# Substitutions in a minibinder against Marinospirillum ferredoxin

Target sequence: MALLWVGATKLSAAATQPLLDSLQAGGLAWRESCRNGVCGVCACQLIRGQIDYRGRQPHALDAKERKQGKILPCIAYPASEQLEISSPAHPLNSLPLSSL

Starting binder sequence: DEEELEEFKDERVRRDFREALENRIRRIRSMESPEEIREFVRETVEVMRERERKLREVRFLYRVMIRELREVGREKLS

Backbone model:
């Protein structure tokens, strides 16, 4: 079991499932859609700790986003004893950036 | 050679995108409320347009998904 922090909220994260499953089991209403890395609606920032995609592909993240620490909890597994993540940096809202 | 490598590298990506599209279509077809269908399609398309703008390598795949989701939504509401 890893310790998973989201702000002040502390959760348990089993290494046998993606972070998204642990977030939802912990009662957090986390945005999700395709659950396979394509849509990117679950995206958030990895503040500390490590994740492992275990051969799955984070399609919705470009190389810059990955280097900046953005992750997809729907396919990311815990790979450290403690992790801290942000809330989704870009919630699933209906406004495209170009229409603002 | 390079073209073959590009096609080979793309196959898993295309499979994941096809699976995502099929899951979204299945969800639209299971919906009964016209208003819920309209909202779901609009919101899904808006998220995918954001990814389309940012992700040059897979931009074409997001465009295909957007087109198909709009078509299925229109057919469901007709």
């Amino acid at each position: 079991m890893a310790l998973l922090w989201v702000g002040a909220t502390k959760l348990s994260a089993a290494a046998t499932q993606p972070l998204l499953d642990s977030l939802q089991a912990g009662g957090l209403a986390w945005r999700e859609s395709c659950r396979n890395g394509v849509c990117g609606v679950c995206a958030c920032q990895l503040i500390r700790g490590q994740i492992d995609y275990r051969g799955r592909q984070p399609h919705a993240l470009d190389a810059k986003e990955r280097k900046q620490g953005k992750i997809l909890p729907c396919i990311a597994y815990p790979a450290s004893e403690q992790l801290e993540i942000s809330s989704p940096a870009h919630p699933l809202n209906s406004l495209p950036l170009s229409s603002l | 050679d390079e073209e073959e490598l590009e096609e080979f590298k793309d196959e898993r990506v295309r499979r994941d995108f096809r699976e995502a599209l099929e899951n979204r279509i299945r969800r639209i077809r299971s919906m009964e409320s016209p208003e819920e269908i309209r909202e779901f399609v609009r919101e899904t398309v808006e998220v995918m347009r954001e990814r389309e703008r940012k992700l040059r390598e897979v931009r074409f795949l997001y465009r295909v998904m957007i087109r198909e989701l709009r078509e299925v939504g229109r057919e469901k509401l007709s």

The site on this ferredoxin is mostly loop, running from Arg31 to Val41 and from Gly55 to Asp62, with helical Glu65 alongside. The 78-residue binder meets it mainly through helices 2, 3 and 4. All structures and effects on binding described here come from computation, not from experiment.

Each step makes substitutions in the parent sequence, the best binder so far. Target residues are marked as such, and all others belong to the binder.

## Step 1: Arg53Gln/Leu55Phe

Arg53 has no lasting target contact, while the loop residue Leu55 rests against target Ala60 and Asp62. What do glutamine and phenylalanine do here?

Result: The pair is predicted to diminish binding and is dropped. No reliable bound structure emerges, so the cause is unclear.

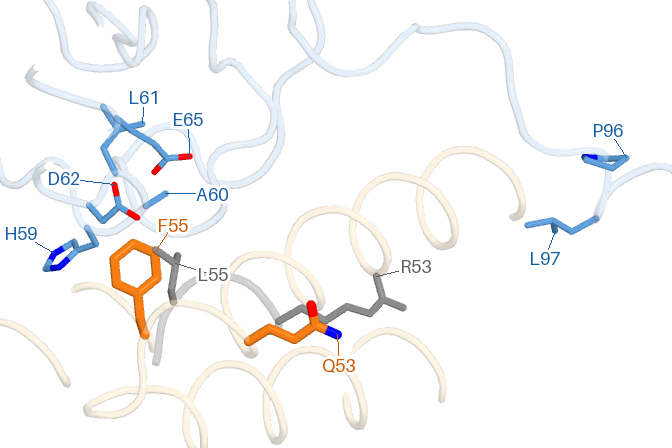
Leu55Phe and Arg53Gln with target Ala60, Asp62 and Glu65, showing old side chains in gray, new ones in orange and target residues in blue. In every panel, a dashed line is a polar contact in that particular model; the discussion ignores those that don't recur across predictions.

## Step 2: Asp16Ser/Leu55His

Asp16, on helix 2, lies against target His59, hydrogen-bonds to it and makes a backbone hydrogen bond with target Asn36. How does serine fare, with histidine replacing Leu55?

Result: Predicted binding diminishes, and the parent stays. The variant cannot be placed with confidence, and either substitution could be responsible.

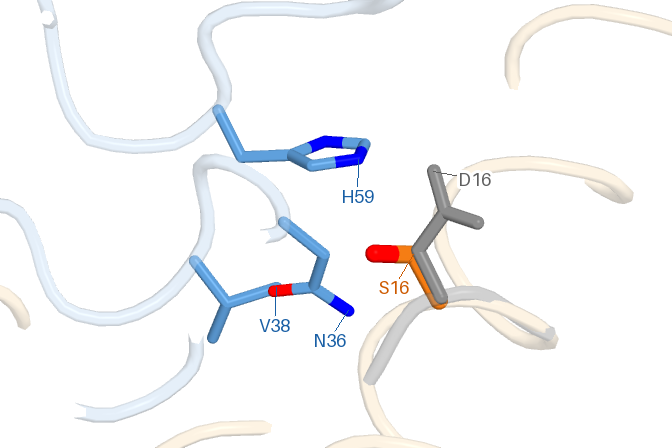
Asp16Ser, overlaid on the parent's pose, with target Asn36, Val38 and His59.

## Step 3: Phe40Asn/Val58Leu

Neither Phe40 on helix 3 nor Val58 on helix 4 steadily touches the target. What follows from changing both?

Result: The pair is predicted to boost binding and is carried forward. Asn40 grazes target Glu32, and Leu58 grazes target His59. Arg24 and Thr44 settle against target Ser33, with Thr44 adding a hydrogen bond. A closer fit there may explain the gain.

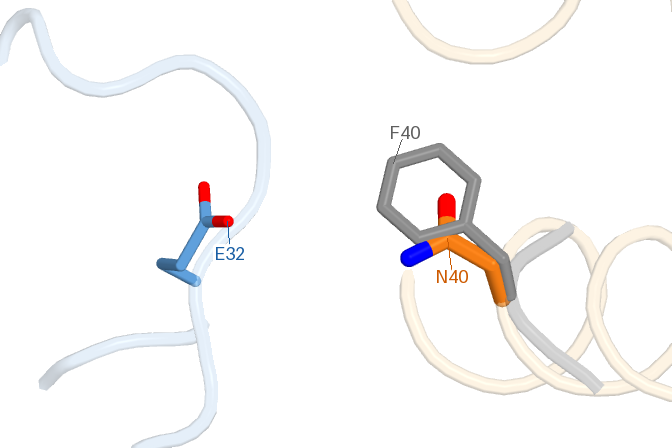
Phe40Asn with target Glu32, the old binder overlaid on the new pose.

## Step 4: Arg24Thr/Val47Lys

Arg24 hydrogen-bonds to target Ser33 and lies along target Cys34, while Val47 touches target Gly40 and Val41. How do threonine and lysine compare?

Result: Predicted binding gets a boost, making this the parent. Thr24 still hydrogen-bonds to target Ser33, and Lys47 still touches target Val41, despite the like charge of target Arg31 nearby. Asn23 now hydrogen-bonds to the backbone of target Cys34, and Arg27 reaches target Glu32. The shorter threonine may let these neighbors approach, though its effect is not isolated.

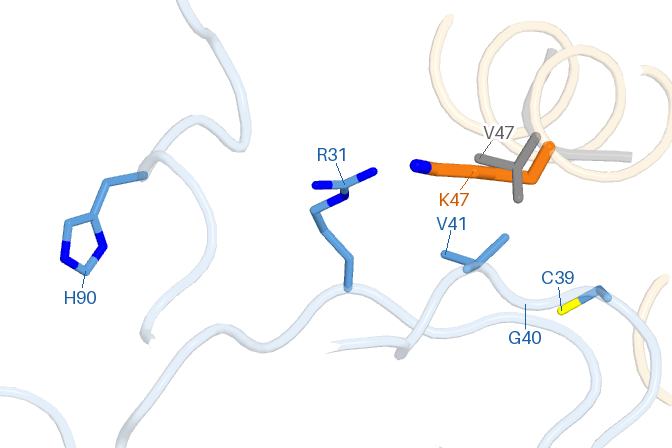
Val47Lys with target Arg31, Gly40 and Val41.

## Step 5: Asp16Asn/Glu39Thr

Asp16 links target Asn36 and His59, whereas Glu39 has no regular partner on the target. What happens when both lose their charge?

Result: The pair is predicted to diminish binding sharply and is discarded. No dependable pose emerges. Asparagine nearly matches aspartate in shape, so charge may matter, but Thr39 could also contribute.

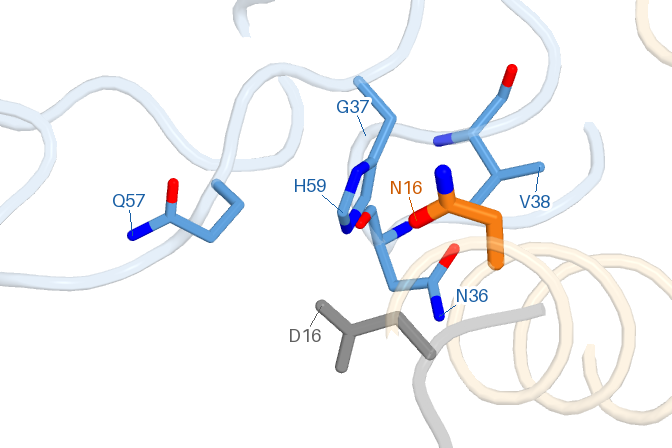
Asp16Asn, overlaid on the parent's pose, with target Asn36 and His59.

## Step 6: Leu55Ser

Leu55 still leans on target Ala60 and Asp62. What does a small polar side chain do in its place?

Result: This single substitution is predicted to boost binding greatly and is kept. Ser55 makes no steady target contact, while Thr44 regains close contact with target Ser33. Bulk here may hinder the binder's seating or strain its loop, which would also fit the phenylalanine and histidine variants.

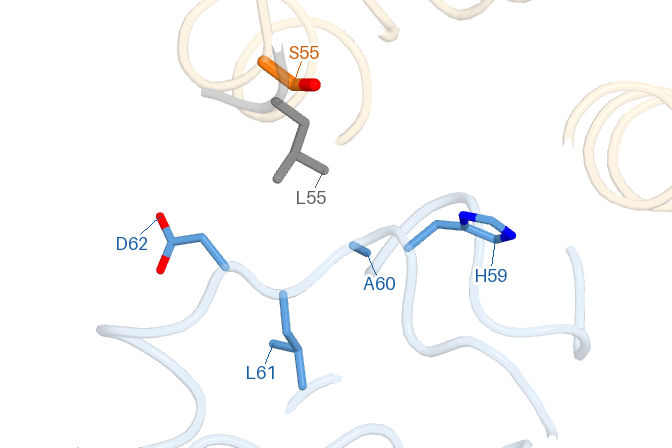
Leu55Ser with target Ala60 and Asp62.

## Step 7: Arg12Lys/Arg51Phe

Arg12 hydrogen-bonds to the backbone of target Gly55. Arg51 does the same with target Ala60 and forms a salt bridge with target Glu65. What do lysine and phenylalanine offer?

Result: Predicted binding diminishes steeply, so the parent stands. Lys12 touches target Gln57, and Phe51 lies against target Ala60 and Leu61, but the arginines' polar bonds are gone. An aromatic ring cannot supply them, a likely source of the loss.

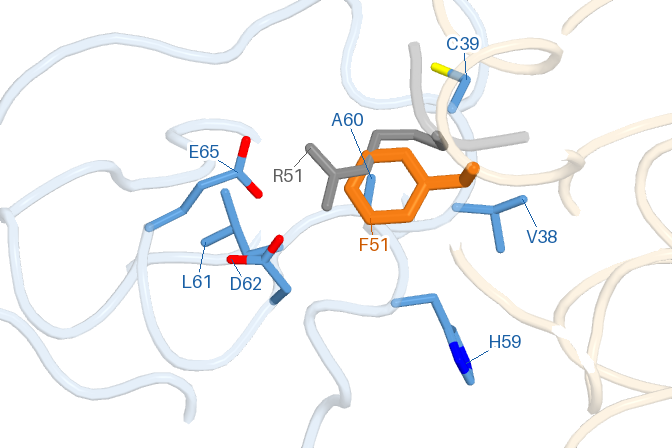
Arg51Phe with target Ala60, Leu61 and Glu65.

## Step 8: Ala20His/Arg42Leu

Ala20 sits against target Val38, and Arg42 touches target Leu100 at the chain's end. How do histidine and leucine fare?

Result: The pair is predicted to diminish binding severely and is set aside. No trustworthy complex emerges. Histidine may crowd the space alanine fills, though Leu42 is not ruled out.

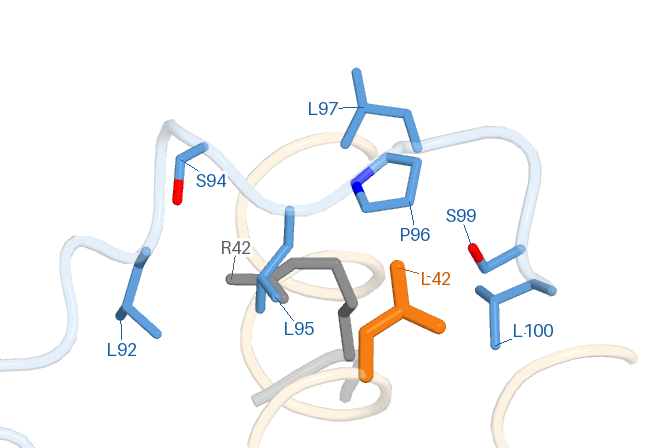
Arg42Leu with target Leu95, Leu97 and Leu100.

## Step 9: Lys54Arg/Tyr62Asn

Lys54 forms a salt bridge with target Glu65. Tyr62 covers target Val38 and hydrogen-bonds to its backbone. What changes with arginine and asparagine?

Result: Predicted binding is greatly diminished, and the parent remains. Arg54 preserves the salt bridge, but Asn62 loses hold of the target. The likelier cause is that asparagine lacks tyrosine's reach and nonpolar surface.

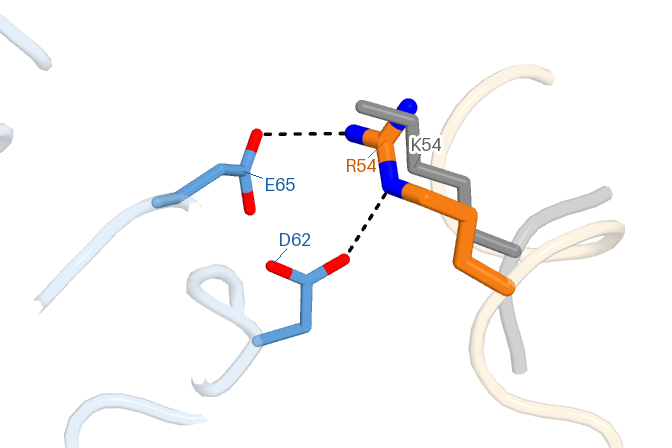
Lys54Arg with target Asp62 and Glu65.

## Step 10: Arg70Val

Arg70, on helix 4, makes no lasting target contact. What is the effect of valine?

Result: Predicted binding is essentially unchanged, and the parent is retained. Val70 also stays clear of the target, suggesting that this position contributes little.

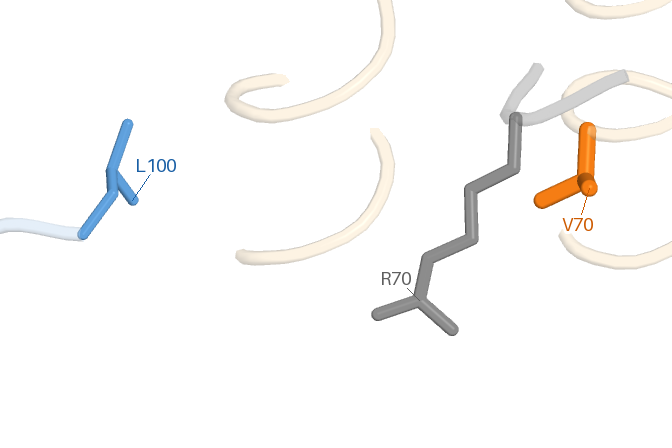
Arg70Val with target Leu100.

## Step 11: Ala20Glu/Arg70Lys

Ala20 touches target Val38, while Arg70 lies outside the interface. How does the binder respond to glutamate and lysine?

Result: The pair is predicted to diminish binding markedly and is dropped. Its placement on the target is uncertain. Since position 70 tolerates valine, suspicion falls on Glu20, which, like histidine, may be too large or polar beside target Val38.

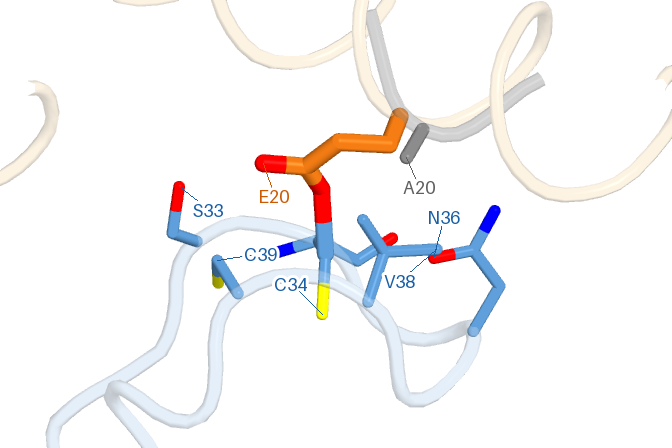
Ala20Glu with target Cys34, Asn36 and Val38.

## Step 12: Asp16Glu/Leu58Phe

Asp16 fits against target His59, which Leu58 only brushes. What comes of enlarging both?

Result: Predicted binding diminishes, so neither is kept. Glu16 retains the hydrogen bonds to target Asn36 and His59 but loses the snug contact with the histidine, which Phe58 now touches. Charge alone may be insufficient at position 16, or the new ring may interfere.

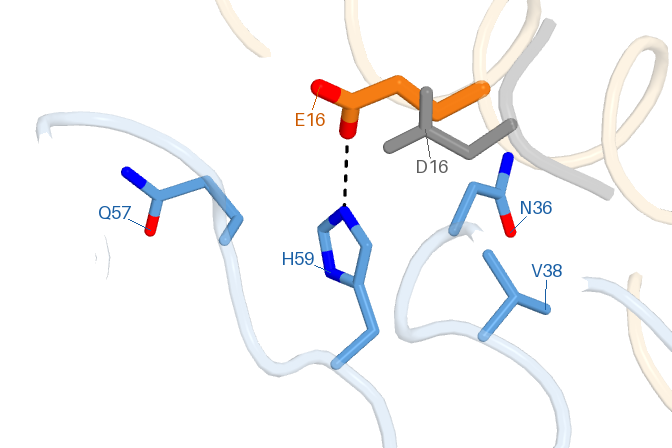
Asp16Glu with target Asn36 and His59.

## Step 13: Asp16Leu/Leu77Trp

Asp16 hydrogen-bonds to target His59, while Leu77 has no steady target contact. How do leucine and tryptophan perform?

Result: The variant is predicted to diminish binding heavily and is discarded. Leu16 keeps only the backbone bond with target Asn36, Phe17 slips off target His59, and Trp77 gains no contact. Losing a polar partner for the histidine is a plausible cause.

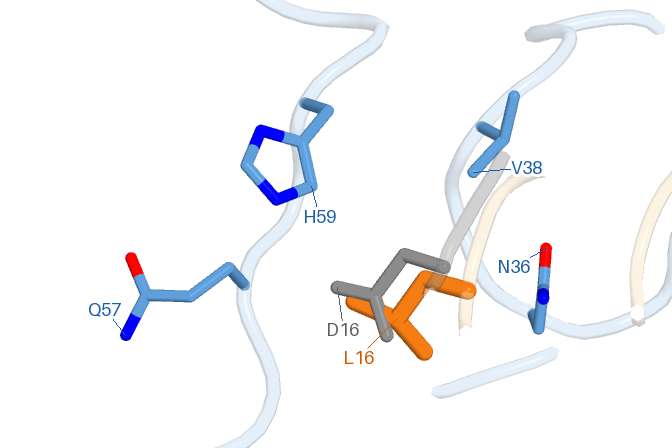
Asp16Leu with target Asn36, Val38 and His59.

## Step 14: Arg38Met/Glu43Ser

Arg38 touches target Leu97. Glu43 lies against target Val41 and forms a salt bridge with target Arg31. What do methionine and serine change?

Result: Predicted binding holds about level, and the parent stays. Both new residues only skim the old partners. The salt bridge appears dispensable, unless the two substitutions offset each other.

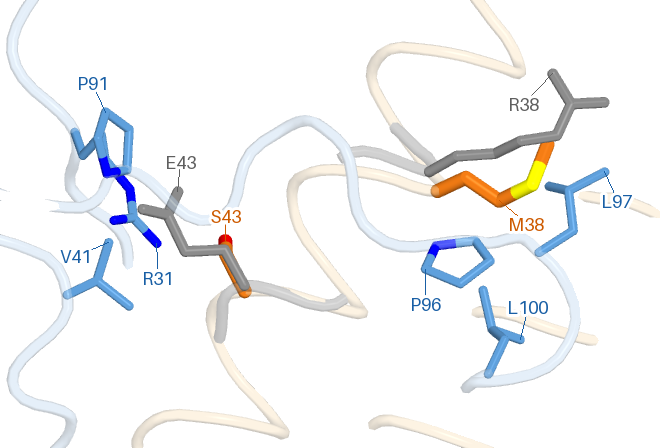
Glu43Ser and Arg38Met with target Arg31, Val41 and Leu97.

## Step 15: Asp1Ser/Asn40Phe

Asp1 has no regular target contact, and in this parent Asn40 hydrogen-bonds to the backbone of target Glu32. What happens with serine at the terminus and the original phenylalanine restored?

Result: The pair is predicted to boost binding and becomes the parent. Phe40 now rests on target Ser33, while Ser1 stays free. The ring may suit the interface as reshaped since step 3, but neither substitution is tested alone.

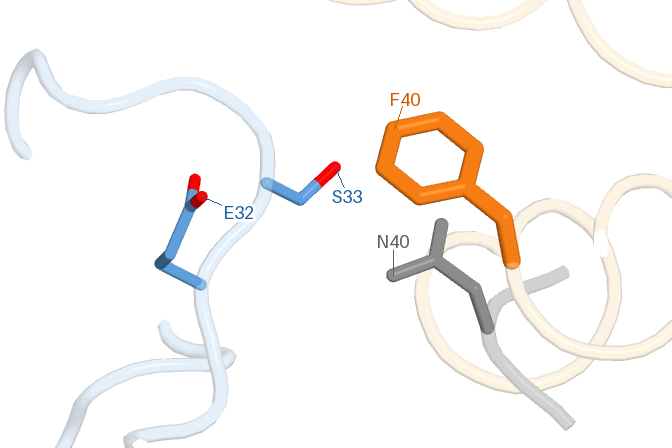
Asn40Phe with target Glu32 and Ser33.

## Step 16: Asp16His/Glu39His

Asp16 engages target Asn36 and His59, and Glu39 has no steady target partner. What does histidine do at both positions?

Result: Predicted binding diminishes, leaving the parent in place. His16 keeps both hydrogen bonds but fits less closely against target His59, and His39 adds no contact. Arg12 and Glu19 lose target Gly55 and Asn36, respectively, hinting that helix 2 shifts.

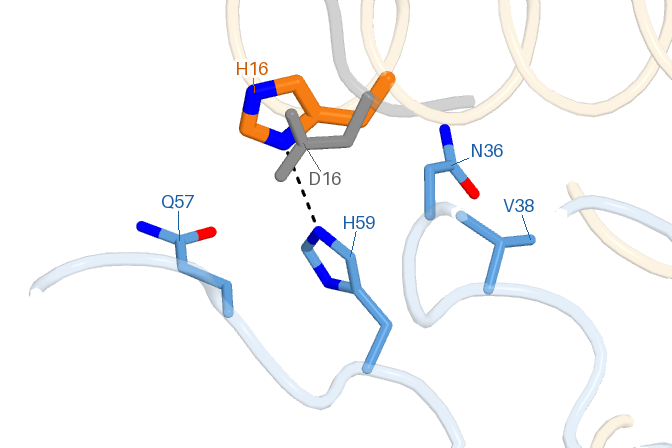
Asp16His with target Asn36, Gln57 and His59.

## Step 17: Asp16Gly/Arg42Met

Asp16's side chain meets target His59, while Arg42 has no lasting target contact in this parent. How do glycine and methionine fare?

Result: The pair is predicted to diminish binding strongly and is not kept. Gly16 retains only the backbone bond with target Asn36, Glu19 loses that same residue, and Met42 gains nothing. Glycine probably costs both the grip on the histidine and some helix stability.

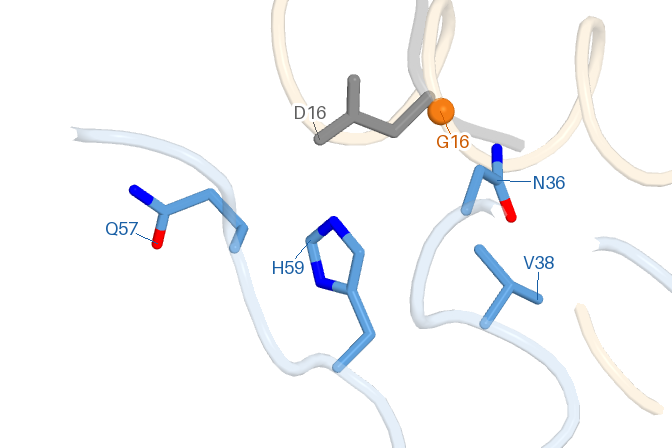
Asp16Gly with target Asn36 and His59.

## Step 18: Glu46Gln

Glu46, on helix 3, does not steadily touch the target. What follows from removing its charge?

Result: Predicted binding barely moves, so the parent stands. Gln46 finds no partner either, suggesting that this charge matters little.

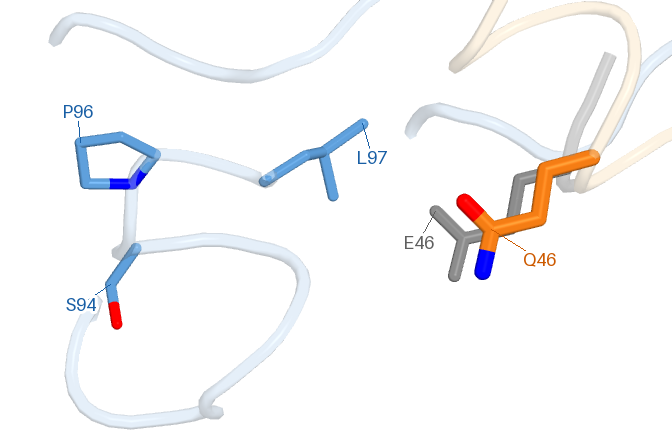
Glu46Gln with target Ser94, Pro96 and Leu97.

## Step 19: Arg12Lys

Arg12 hydrogen-bonds to the backbone of target Gly55 and lies along target Gln57. What does lysine do on its own?

Result: Predicted binding is about the same, and the parent is retained. Lys12 keeps the contact with target Gln57 but loses the hydrogen bond. This tolerance points to Arg51Phe as the main cause of the loss in step 7.

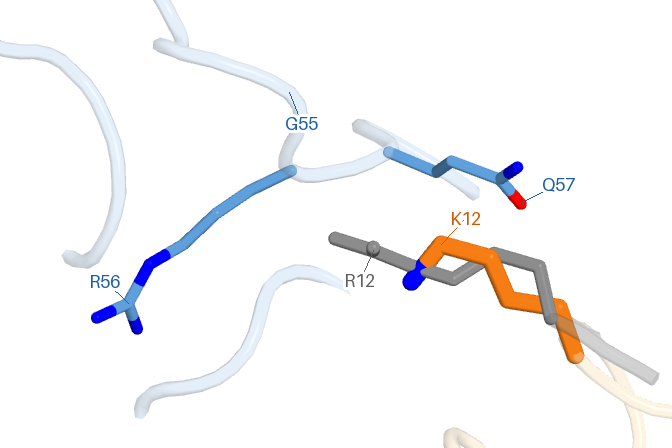
Arg12Lys with target Gly55, Arg56 and Gln57.

## The final design

The best design is the parent from step 15, carrying Asp1Ser/Arg24Thr/Val47Lys/Leu55Ser/Val58Leu. Its interface is modelled with confidence, and its predicted binding is far stronger than that of the starting binder.

Final binder sequence: SEEELEEFKDERVRRDFREALENTIRRIRSMESPEEIREFVRETVEKMRERERKSRELRFLYRVMIRELREVGREKLS

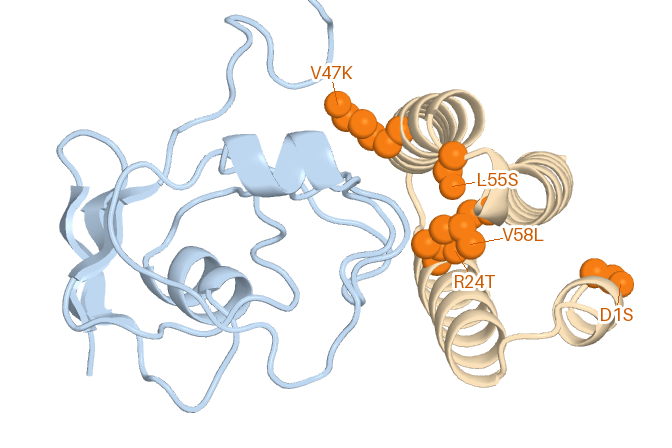
The whole final complex, with the target in pale blue, the binder in pale orange and side chains that differ from the start as orange spheres.

## What this target wants from a binder

The predictions favor a short acidic side chain at position 16, facing target His59. Every replacement of Asp16 fares worse, although each comes with a second substitution. Around target Val38, they favor a small Ala20 and an aromatic, hydrogen-bonding Tyr62, joined by Phe17. Arg51 and a positive residue at 54 complement target Glu65, with the arginine also bonding to the backbone of target Ala60.

Near target Ser33 and Cys34, the favored design combines polar Asn23, Thr24, Arg27 and Thr44 with the ring of Phe40, while Lys47 lies against target Val41. The clearest single gain comes from a small serine at position 55, even though it gives up target contact.

The predictions argue against bulk at 55, large polar residues at 20, and removing the polar bonds made by 16, 51 or 62. The tested changes at 12, 38, 43, 46 and 70 suggest more freedom at those positions.